Scientist: The target is a DUF3791 domain-containing protein from Bacteroidales: MSKETLNIIEYTIALVNEFAKRYGLSEEDSFQYIDKYNGMELINQCYEIMHTLSFSDSVEGMASYCRRNGGAL

The starting antibody Fv is: VH: EVQLVESGGGLVQPGGSLRLSCAASGYTYKYSVSNWVRQAPGKGLEWVGDIDMLFGIPNYNQNFKDRFTISRDKSKNTAYLQMNSLRAEDTAVYYCARLNYDPEDQSLFDYWGQGTLVTVSS VL: DIQMTQSPSSLSASVGDRVTITCRASESISSDGNNYVNWFQQKPGKAPKLLIYSNDNLASGVPSRFSGSGSGTDFTLTISSLQPEDFATYYCHQHLGNYSAFGQGTKVEIK

The two are predicted to dock like this:
């Protein structure tokens, strides 16, 4: 497993947890929501930009992306 | 007051290229999506594509994906439409638009430029 | 890609009339209780203006005579009592996912 892959995984875990806090979800429900609305693909495609943002910006950007793909949050 | 200023329209020959710009001034919601919408003379609205201003992810109408490229410069709050291999049927007014969803207010706000005419003719 | 079929293409009406415009999506544009349809108004020589978002929410400054209804694939814009300023072209707009599309438009003309 490459160093880059490990960094993306660590970022993803942190983002899922911050998203859970922001939207009042369990960590499991946060992960399932983000995955359902294609948010894991967003991370894989856009990690280079996303990890330079605050978690507040990344969470709200993730929410906006998921909402476009059918999410209610 | 939010304003969108389009530039780059004009007369171009078939096969040519043209780059449109849409610069936003005033406050814009940082998670906004910038849209390109065109309208041929006497015709309806046609969505060309959009771009997420925060992440820079473009989406395209399939009819344009092979010839048009959408990009943005976040520091200039500007979106771009690069049009290549232009054809007569690409003659239209090109609008840029921002659709801003405010999650705190659960409201959608739209901002439109006045449009810029692209004419593709010999 | 999800297409929108709008009807009628045009109509003639008088001030005070109730006007109904319909759109049908080729696939459902409802997800988790949200409807991914907007309605726009356009007057000649001007950019479009948002009237209704998420099916049934009035945009800021839009009069209450405008309303939206529907779900799934079938959506309706209603003008309860047509005013002189309402003579324009109206477009439905779907925006679910990676594709967006307008209906072909409905021109509302003075009878």
């Amino acid at each position: 497993m490459s160093k880059e892959t490990l960094n993306i995984i660590e970022y993803t875990i942190a983002l899922v947890n911050e998203f859970a806090k922001r939207y009042g979800l369990s960590e499991e429900d946060s992960f399932q929501y983000i995955d359902k609305y294609n948010g894991m693909e967003l991370i894989n495609q856009c990690y280079e930009i996303m990890h330079t943002l605050s978690f507040s910006d990344s969470v709200e950007g993730m929410a906006s992306y998921c909402r476009r793909n059918g999410g209610a949050l | 007051e939010v304003q969108l200023v389009e530039s780059g329209g004009g007369l171009v020959q078939p096969g040519g290229s043209l780059r449109l710009s849409c610069a936003a001034s005033g406050y814009t919601y940082k998670y906004s999506v910038s849209n390109w919408v065109r309208q041929a003379p006497g015709k309806g609205l046609e969505w060309v594509g959009d771009i997420d201003m925060l992440f820079g992810i473009p989406n395209y109408n399939q009819n344009f994906k092979d010839r048009f490229t959408i990009s943005r410069d976040k520091s200039k709050n500007t979106a771009y439409l690069q049009m290549n291999s232009l054809r007569a049927e690409d003659t239209a007014v090109y609008y840029c638009a921002r659709l801003n969803y405010d999650p705190e207010d659960q409201s959608l706000f739209d901002y439109w430029g006045q449009g810029t005419l692209v004419t593709v003719s010999s | 890609d999800i297409q929108m079929t709008q009807s009628p293409s045009s109509l003639s009406a008088s001030v005070g009339d109730r006007v109904t415009i319909t759109c049908r999506a080729s696939e459902s544009i409802s997800s988790d209780g949200n409807n991914y349809v907007n309605w726009f108004q356009q007057k000649p020589g001007k950019a479009p203006k948002l009237l209704i978002y998420s099916n049934d929410n009035l945009a800021s400054g839009v009069p209450s005579r405008f309303s939206g209804s529907g779900s799934g694939t079938d959506f309706t814009l209603t003008i309860s009592s047509l005013q002189p300023e309402d003579f324009a072209t109206y477009y439905c707009h779907q925006h679910l996912g990676n594709y967006s599309a307008f209906g072909q438009g409905t021109k509302v003309e003075i009878k």

Colleague: All structures and binding changes here are predicted, not measured.

Scientist: Numbering each chain sequentially, with HC and LC marking the antibody's heavy and light chains and target residues left unprefixed, what does HC Y101E with LC D32R do?

Colleague: Computed binding goes down sharply. HC Glu101 forms a salt bridge with Arg67 where tyrosine packed, and LC Arg32 trades a hydrogen bond to Tyr37 for contact with Lys36. The antibody shifts and LC Tyr36 loses Arg67, which may outweigh the new charge pair.

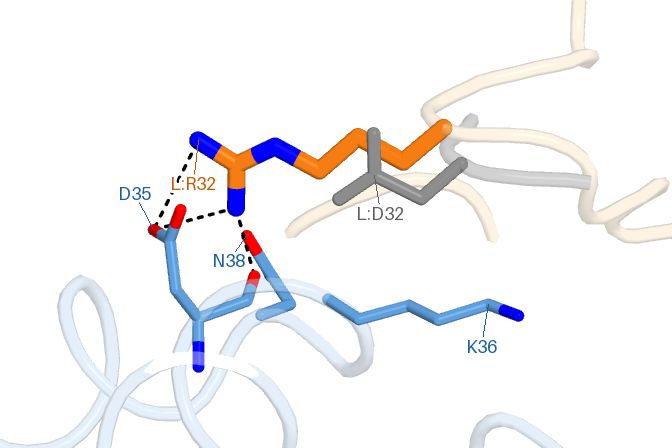
LC D32R near Lys36, with the parent overlaid on the new pose, the old side chain gray, the new orange and target residues blue. The close-ups each come from a single predicted structure, whose polar contacts are dashed; the text goes by what most predictions agree on, which may be fewer bonds.

Scientist: What about HC F55W with LC G97E?

Colleague: Predicted affinity is much lower. HC Trp55 keeps phenylalanine's contacts with Leu42, Met50, Leu53 and Gly61, adding Cys46 and Tyr65. However, LC Glu97 loses glycine's backbone hydrogen bonds to Arg68, and HC Leu54 leaves Leu53. Either mutation could be responsible.

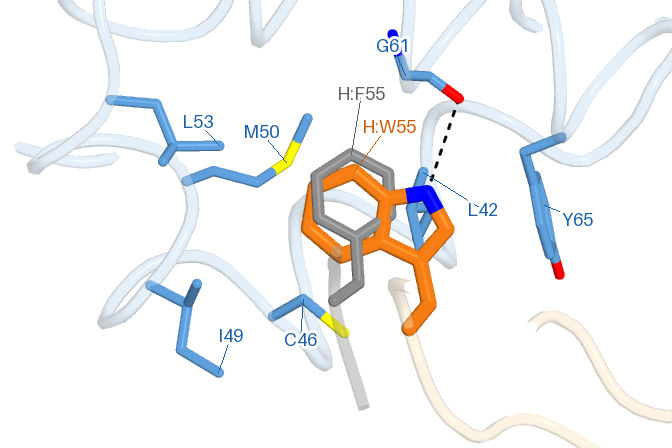
HC F55W among Leu42, Met50, Leu53 and Tyr65.

Scientist: And HC I57F with LC S31N/D32L?

Colleague: Computed binding goes far down. HC Phe57 keeps Cys46 but loses Leu42, while the LC mutations remove hydrogen bonds to the Gly70 backbone and Tyr37, with little in return.

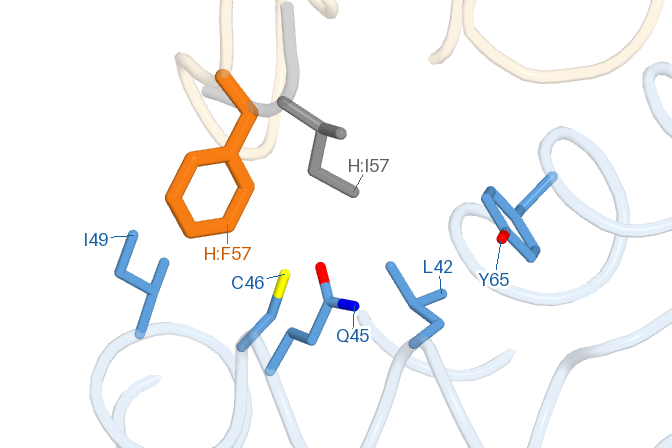
HC I57F beside Leu42 and Cys46.

Scientist: How does LC Y36I/G97M fare?

Colleague: Predicted affinity is lower. LC Tyr36 hydrogen-bonds to the backbone of Arg67, Gly70 and Gly71, whereas isoleucine only rests against Gly70. LC Met97 reaches Asn38 but gives up the bonds to Arg68.

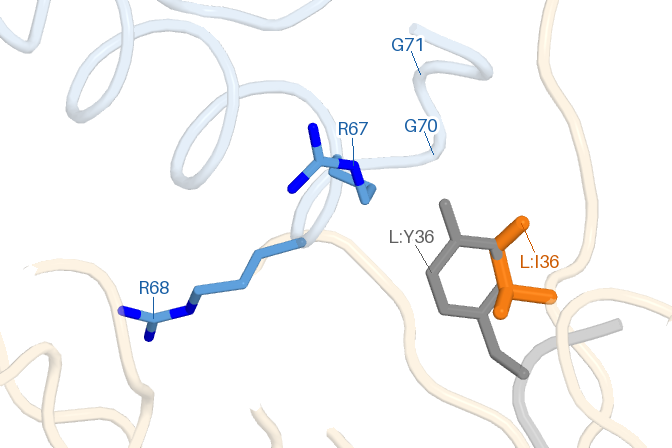
LC Y36I near Arg67, Gly70 and Gly71.

Scientist: What happens with HC Y31E/I57E/Y101P and LC Y36H?

Colleague: Computed binding goes down steeply. No reliable pose emerges, so the new contacts are unknown. Plausibly, glutamate suits neither HC position 31, where tyrosine meets acidic Asp57 and Glu60, nor HC position 57, beside hydrophobic Leu42.

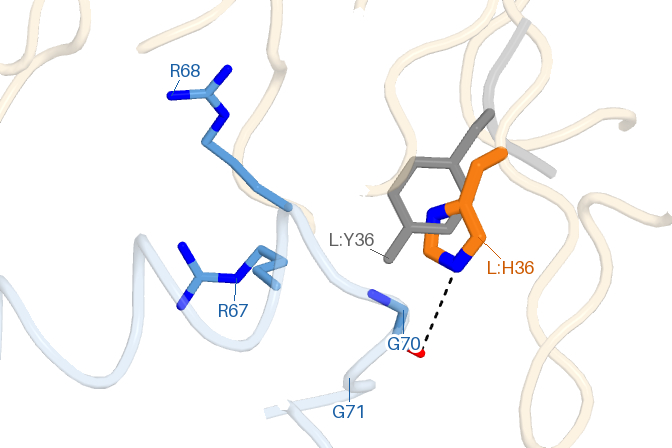
LC Y36H with Arg67, Arg68 and Gly70.

Scientist: And the trial with HC Y31L/Y101H and LC S31D?

Colleague: It gives lower predicted affinity. HC Leu31 touches Glu60 and Gly61 but lacks tyrosine's hydrogen bond to Asp57. HC His101 still lies against Arg67, and LC Asp31 bonds to Tyr37 instead of Gly70.

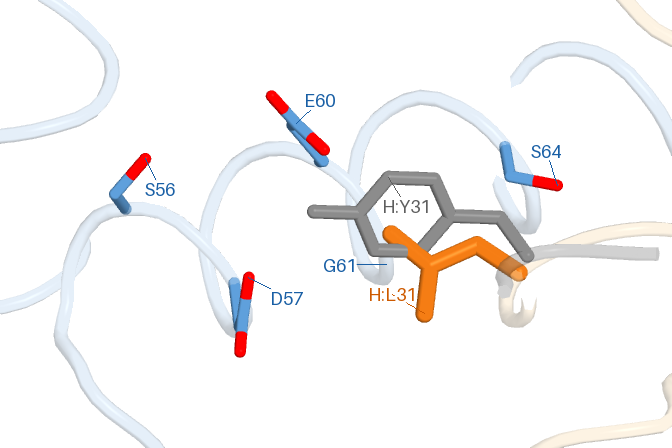
HC Y31L near Asp57, Glu60 and Gly61.

Scientist: What does LC D32W/L96P/G97F do?

Colleague: Computed binding goes down a long way. LC Trp32 contacts Lys36 instead of Tyr37, LC Pro96 only grazes Asn69 where leucine packed, and LC Phe97 loses the bonds to Arg68. Adding proline and removing glycine may distort that loop.

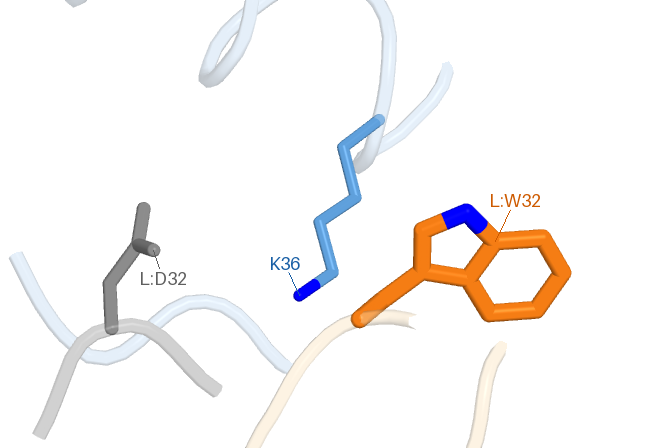
LC D32W beside Lys36, with the parent overlaid on the new pose.

Scientist: How about HC D50V/L54Y with LC N34F/L96Y?

Colleague: Predicted affinity is far lower, and the antibody cannot be placed with confidence. Valine cannot keep HC Asp50's salt bridge to Arg68, and the three new rings may crowd the interface, though that is inference.

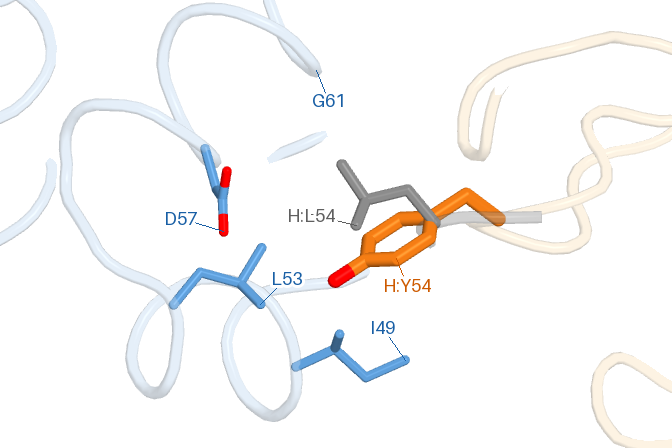
HC L54Y with Ile49 and Leu53.

Scientist: And HC I57L/Y101F?

Colleague: Computed binding goes up, making this the parent. HC Leu57 keeps Cys46 but loses Leu42, and HC Phe101 lets go of Arg67. HC Asp102 and HC Asp105 now form salt bridges with that arginine, which may explain the gain, even though HC Asp105 sits near the like-charged Glu60.

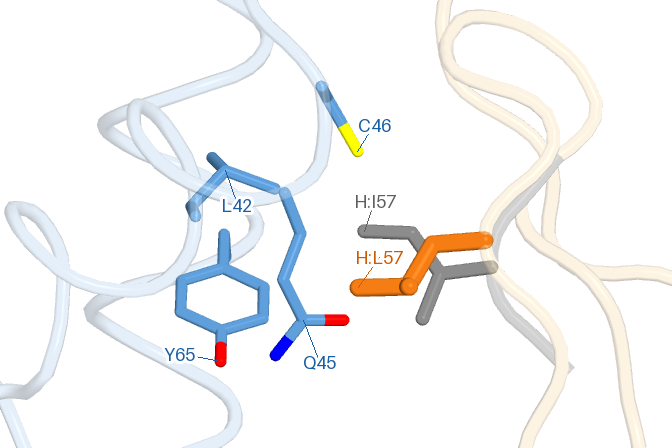
HC I57L beside Leu42, Gln45 and Cys46.

Scientist: From that parent, what about HC Y31W/L54V/L57H with LC G97D?

Colleague: Predicted affinity is much lower. HC Trp31 keeps tyrosine's packing but not its hydrogen bonds to Asp57, and the shorter HC Val54 scarcely reaches Leu53. HC His57 gains a bond to Gln45, and LC Asp97 retains the backbone bond to Arg68, whose salt bridge passes from HC Asp50 to HC Asp52.

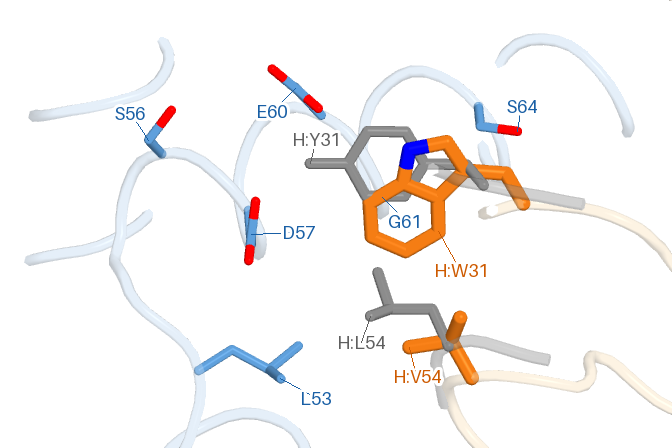
HC Y31W/L54V near Leu53, Asp57 and Glu60.

Scientist: And HC Y31W/D105G with LC D32P/L96V?

Colleague: Computed binding goes down heavily. In a shifted pose, HC Trp31 again lacks the bonds to Asp57, and both salt bridges to Arg67 disappear. LC Val96 loses Asn69, while LC Pro32, like the parent's aspartate, only skims the target.

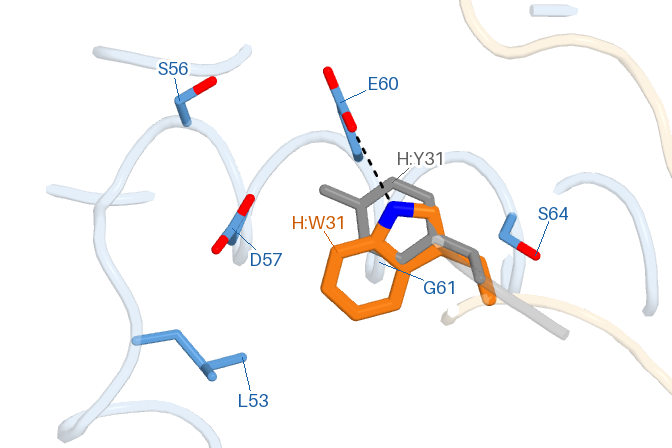
HC Y31W near Leu53, Asp57 and Ser64.

Scientist: What comes of HC L99M/F101Y with LC Y36F?

Colleague: Predicted affinity is higher, and all three mutations carry forward. The restored HC Tyr101 lies against Ser64, Arg67 and Arg68, with a backbone hydrogen bond to Arg67, which HC Pro103 also touches. This may offset losing the Arg67 salt bridges and the hydrogen bonds of LC Tyr36, whose replacement keeps only Gly70 packing. HC position 99 makes no lasting contact before or after.

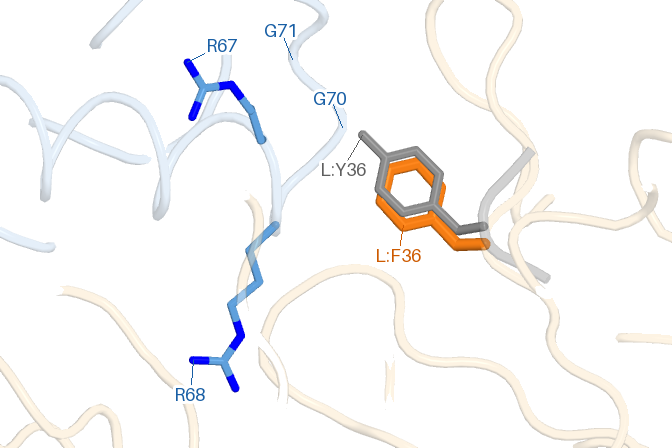
LC Y36F near Arg67, Arg68 and Gly70.

Scientist: How about HC M53R/Q106G with LC D32L/V37L?

Colleague: Computed binding goes up, so this becomes the parent. LC Leu32 replaces a hydrogen bond to Tyr37 with packing against Tyr37 and Lys36. HC Tyr31 gains a bond to Arg68 and LC Asn34 one to the Gly70 backbone, although HC Tyr101 loses some contacts. The other three mutated residues touch little or nothing. Since LC D32L also appears in an earlier losing trial, it cannot take sole credit.

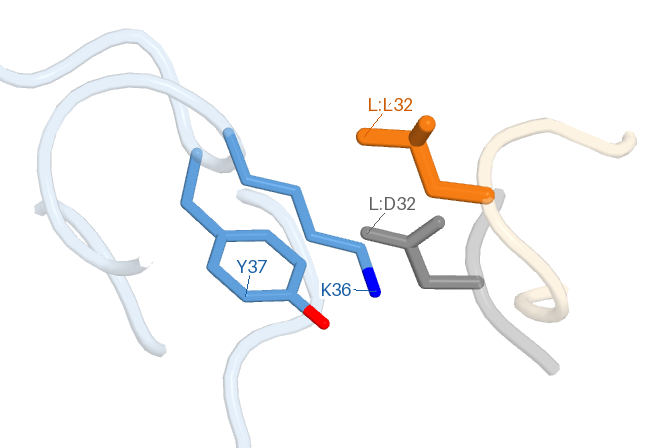
LC D32L beside Lys36 and Tyr37, with the previous parent overlaid on the new pose.

Scientist: What does HC N59L with LC H95W/N98Y do?

Colleague: Predicted affinity is far lower, with no dependable pose. In the parent, LC Asn98 hydrogen-bonds to Tyr65 and Asn69, and all three positions border Arg68. Bulkier, less polar residues may not fit there.

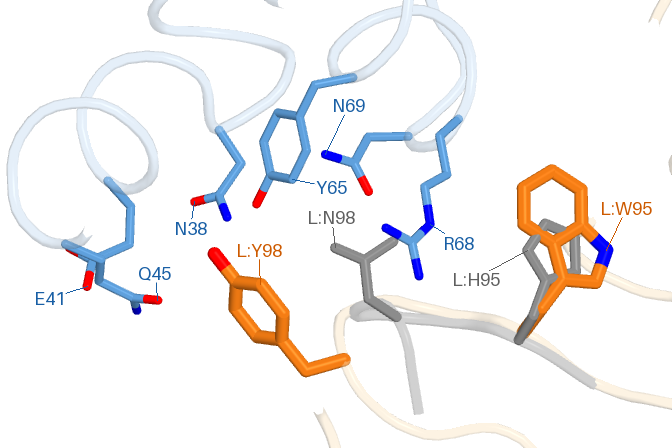
LC H95W/N98Y near Tyr65, Arg68 and Asn69, with the variant overlaid on the parent's pose.

Scientist: And HC L54G/L57M/G106L with LC S31V?

Colleague: Computed binding goes down sharply. HC Gly54 gives up leucine's packing against Leu53, HC Met57 keeps Cys46 but loses Gln45, and HC Leu106 finds no stable partner. LC Val31 gains Gly70, but the antibody moves and HC Lys30 loses its salt bridge to Asp57.

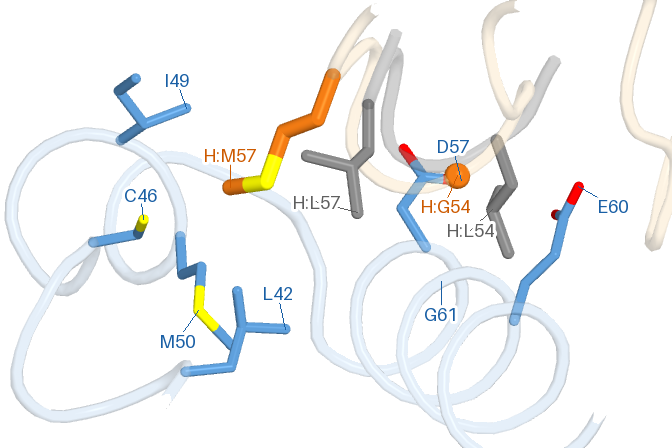
HC L54G/L57M with Cys46, Asp57 and Gly61, with the parent overlaid on the new pose.

Scientist: Which design is best overall?

Colleague: The one carrying HC M53R/I57L/L99M/Q106G and LC D32L/Y36F/V37L, whose predicted affinity is much higher than at the start: VH: EVQLVESGGGLVQPGGSLRLSCAASGYTYKYSVSNWVRQAPGKGLEWVGDIDRLFGLPNYNQNFKDRFTISRDKSKNTAYLQMNSLRAEDTAVYYCARMNYDPEDGSLFDYWGQGTLVTVSS VL: DIQMTQSPSSLSASVGDRVTITCRASESISSLGNNFLNWFQQKPGKAPKLLIYSNDNLASGVPSRFSGSGSGTDFTLTISSLQPEDFATYYCHQHLGNYSAFGQGTKVEIK

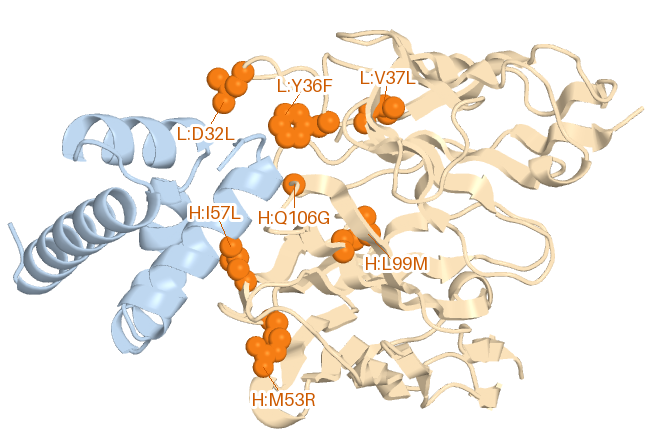
The whole complex, with the target pale blue, the antibody pale orange and side chains that differ from the start as orange spheres.

Scientist: So what does this target want from a binder?

Colleague: In this confidently modelled interface, the predictions favor surrounding Arg68 with an acid at HC Asp50, aromatic rings at HC Tyr31 and HC Tyr101, a small hydrophobe at HC Val33 and a compact amide at LC Asn98. They favor nonpolar HC Leu54, HC Phe55 and HC Leu57 over the patch formed by Leu42, Cys46, Met50 and Leu53, and a positive HC Lys30 opposite Asp57. Hydrophobic LC Leu32 covers Lys36 and Tyr37, while aromatic LC Phe36 and polar LC Asn34 hold Gly70.

They disfavor replacing HC Tyr31, HC Leu54 or LC Gly97, and adding bulk around Arg68. Every trial combines mutations, so these preferences are inferred rather than isolated.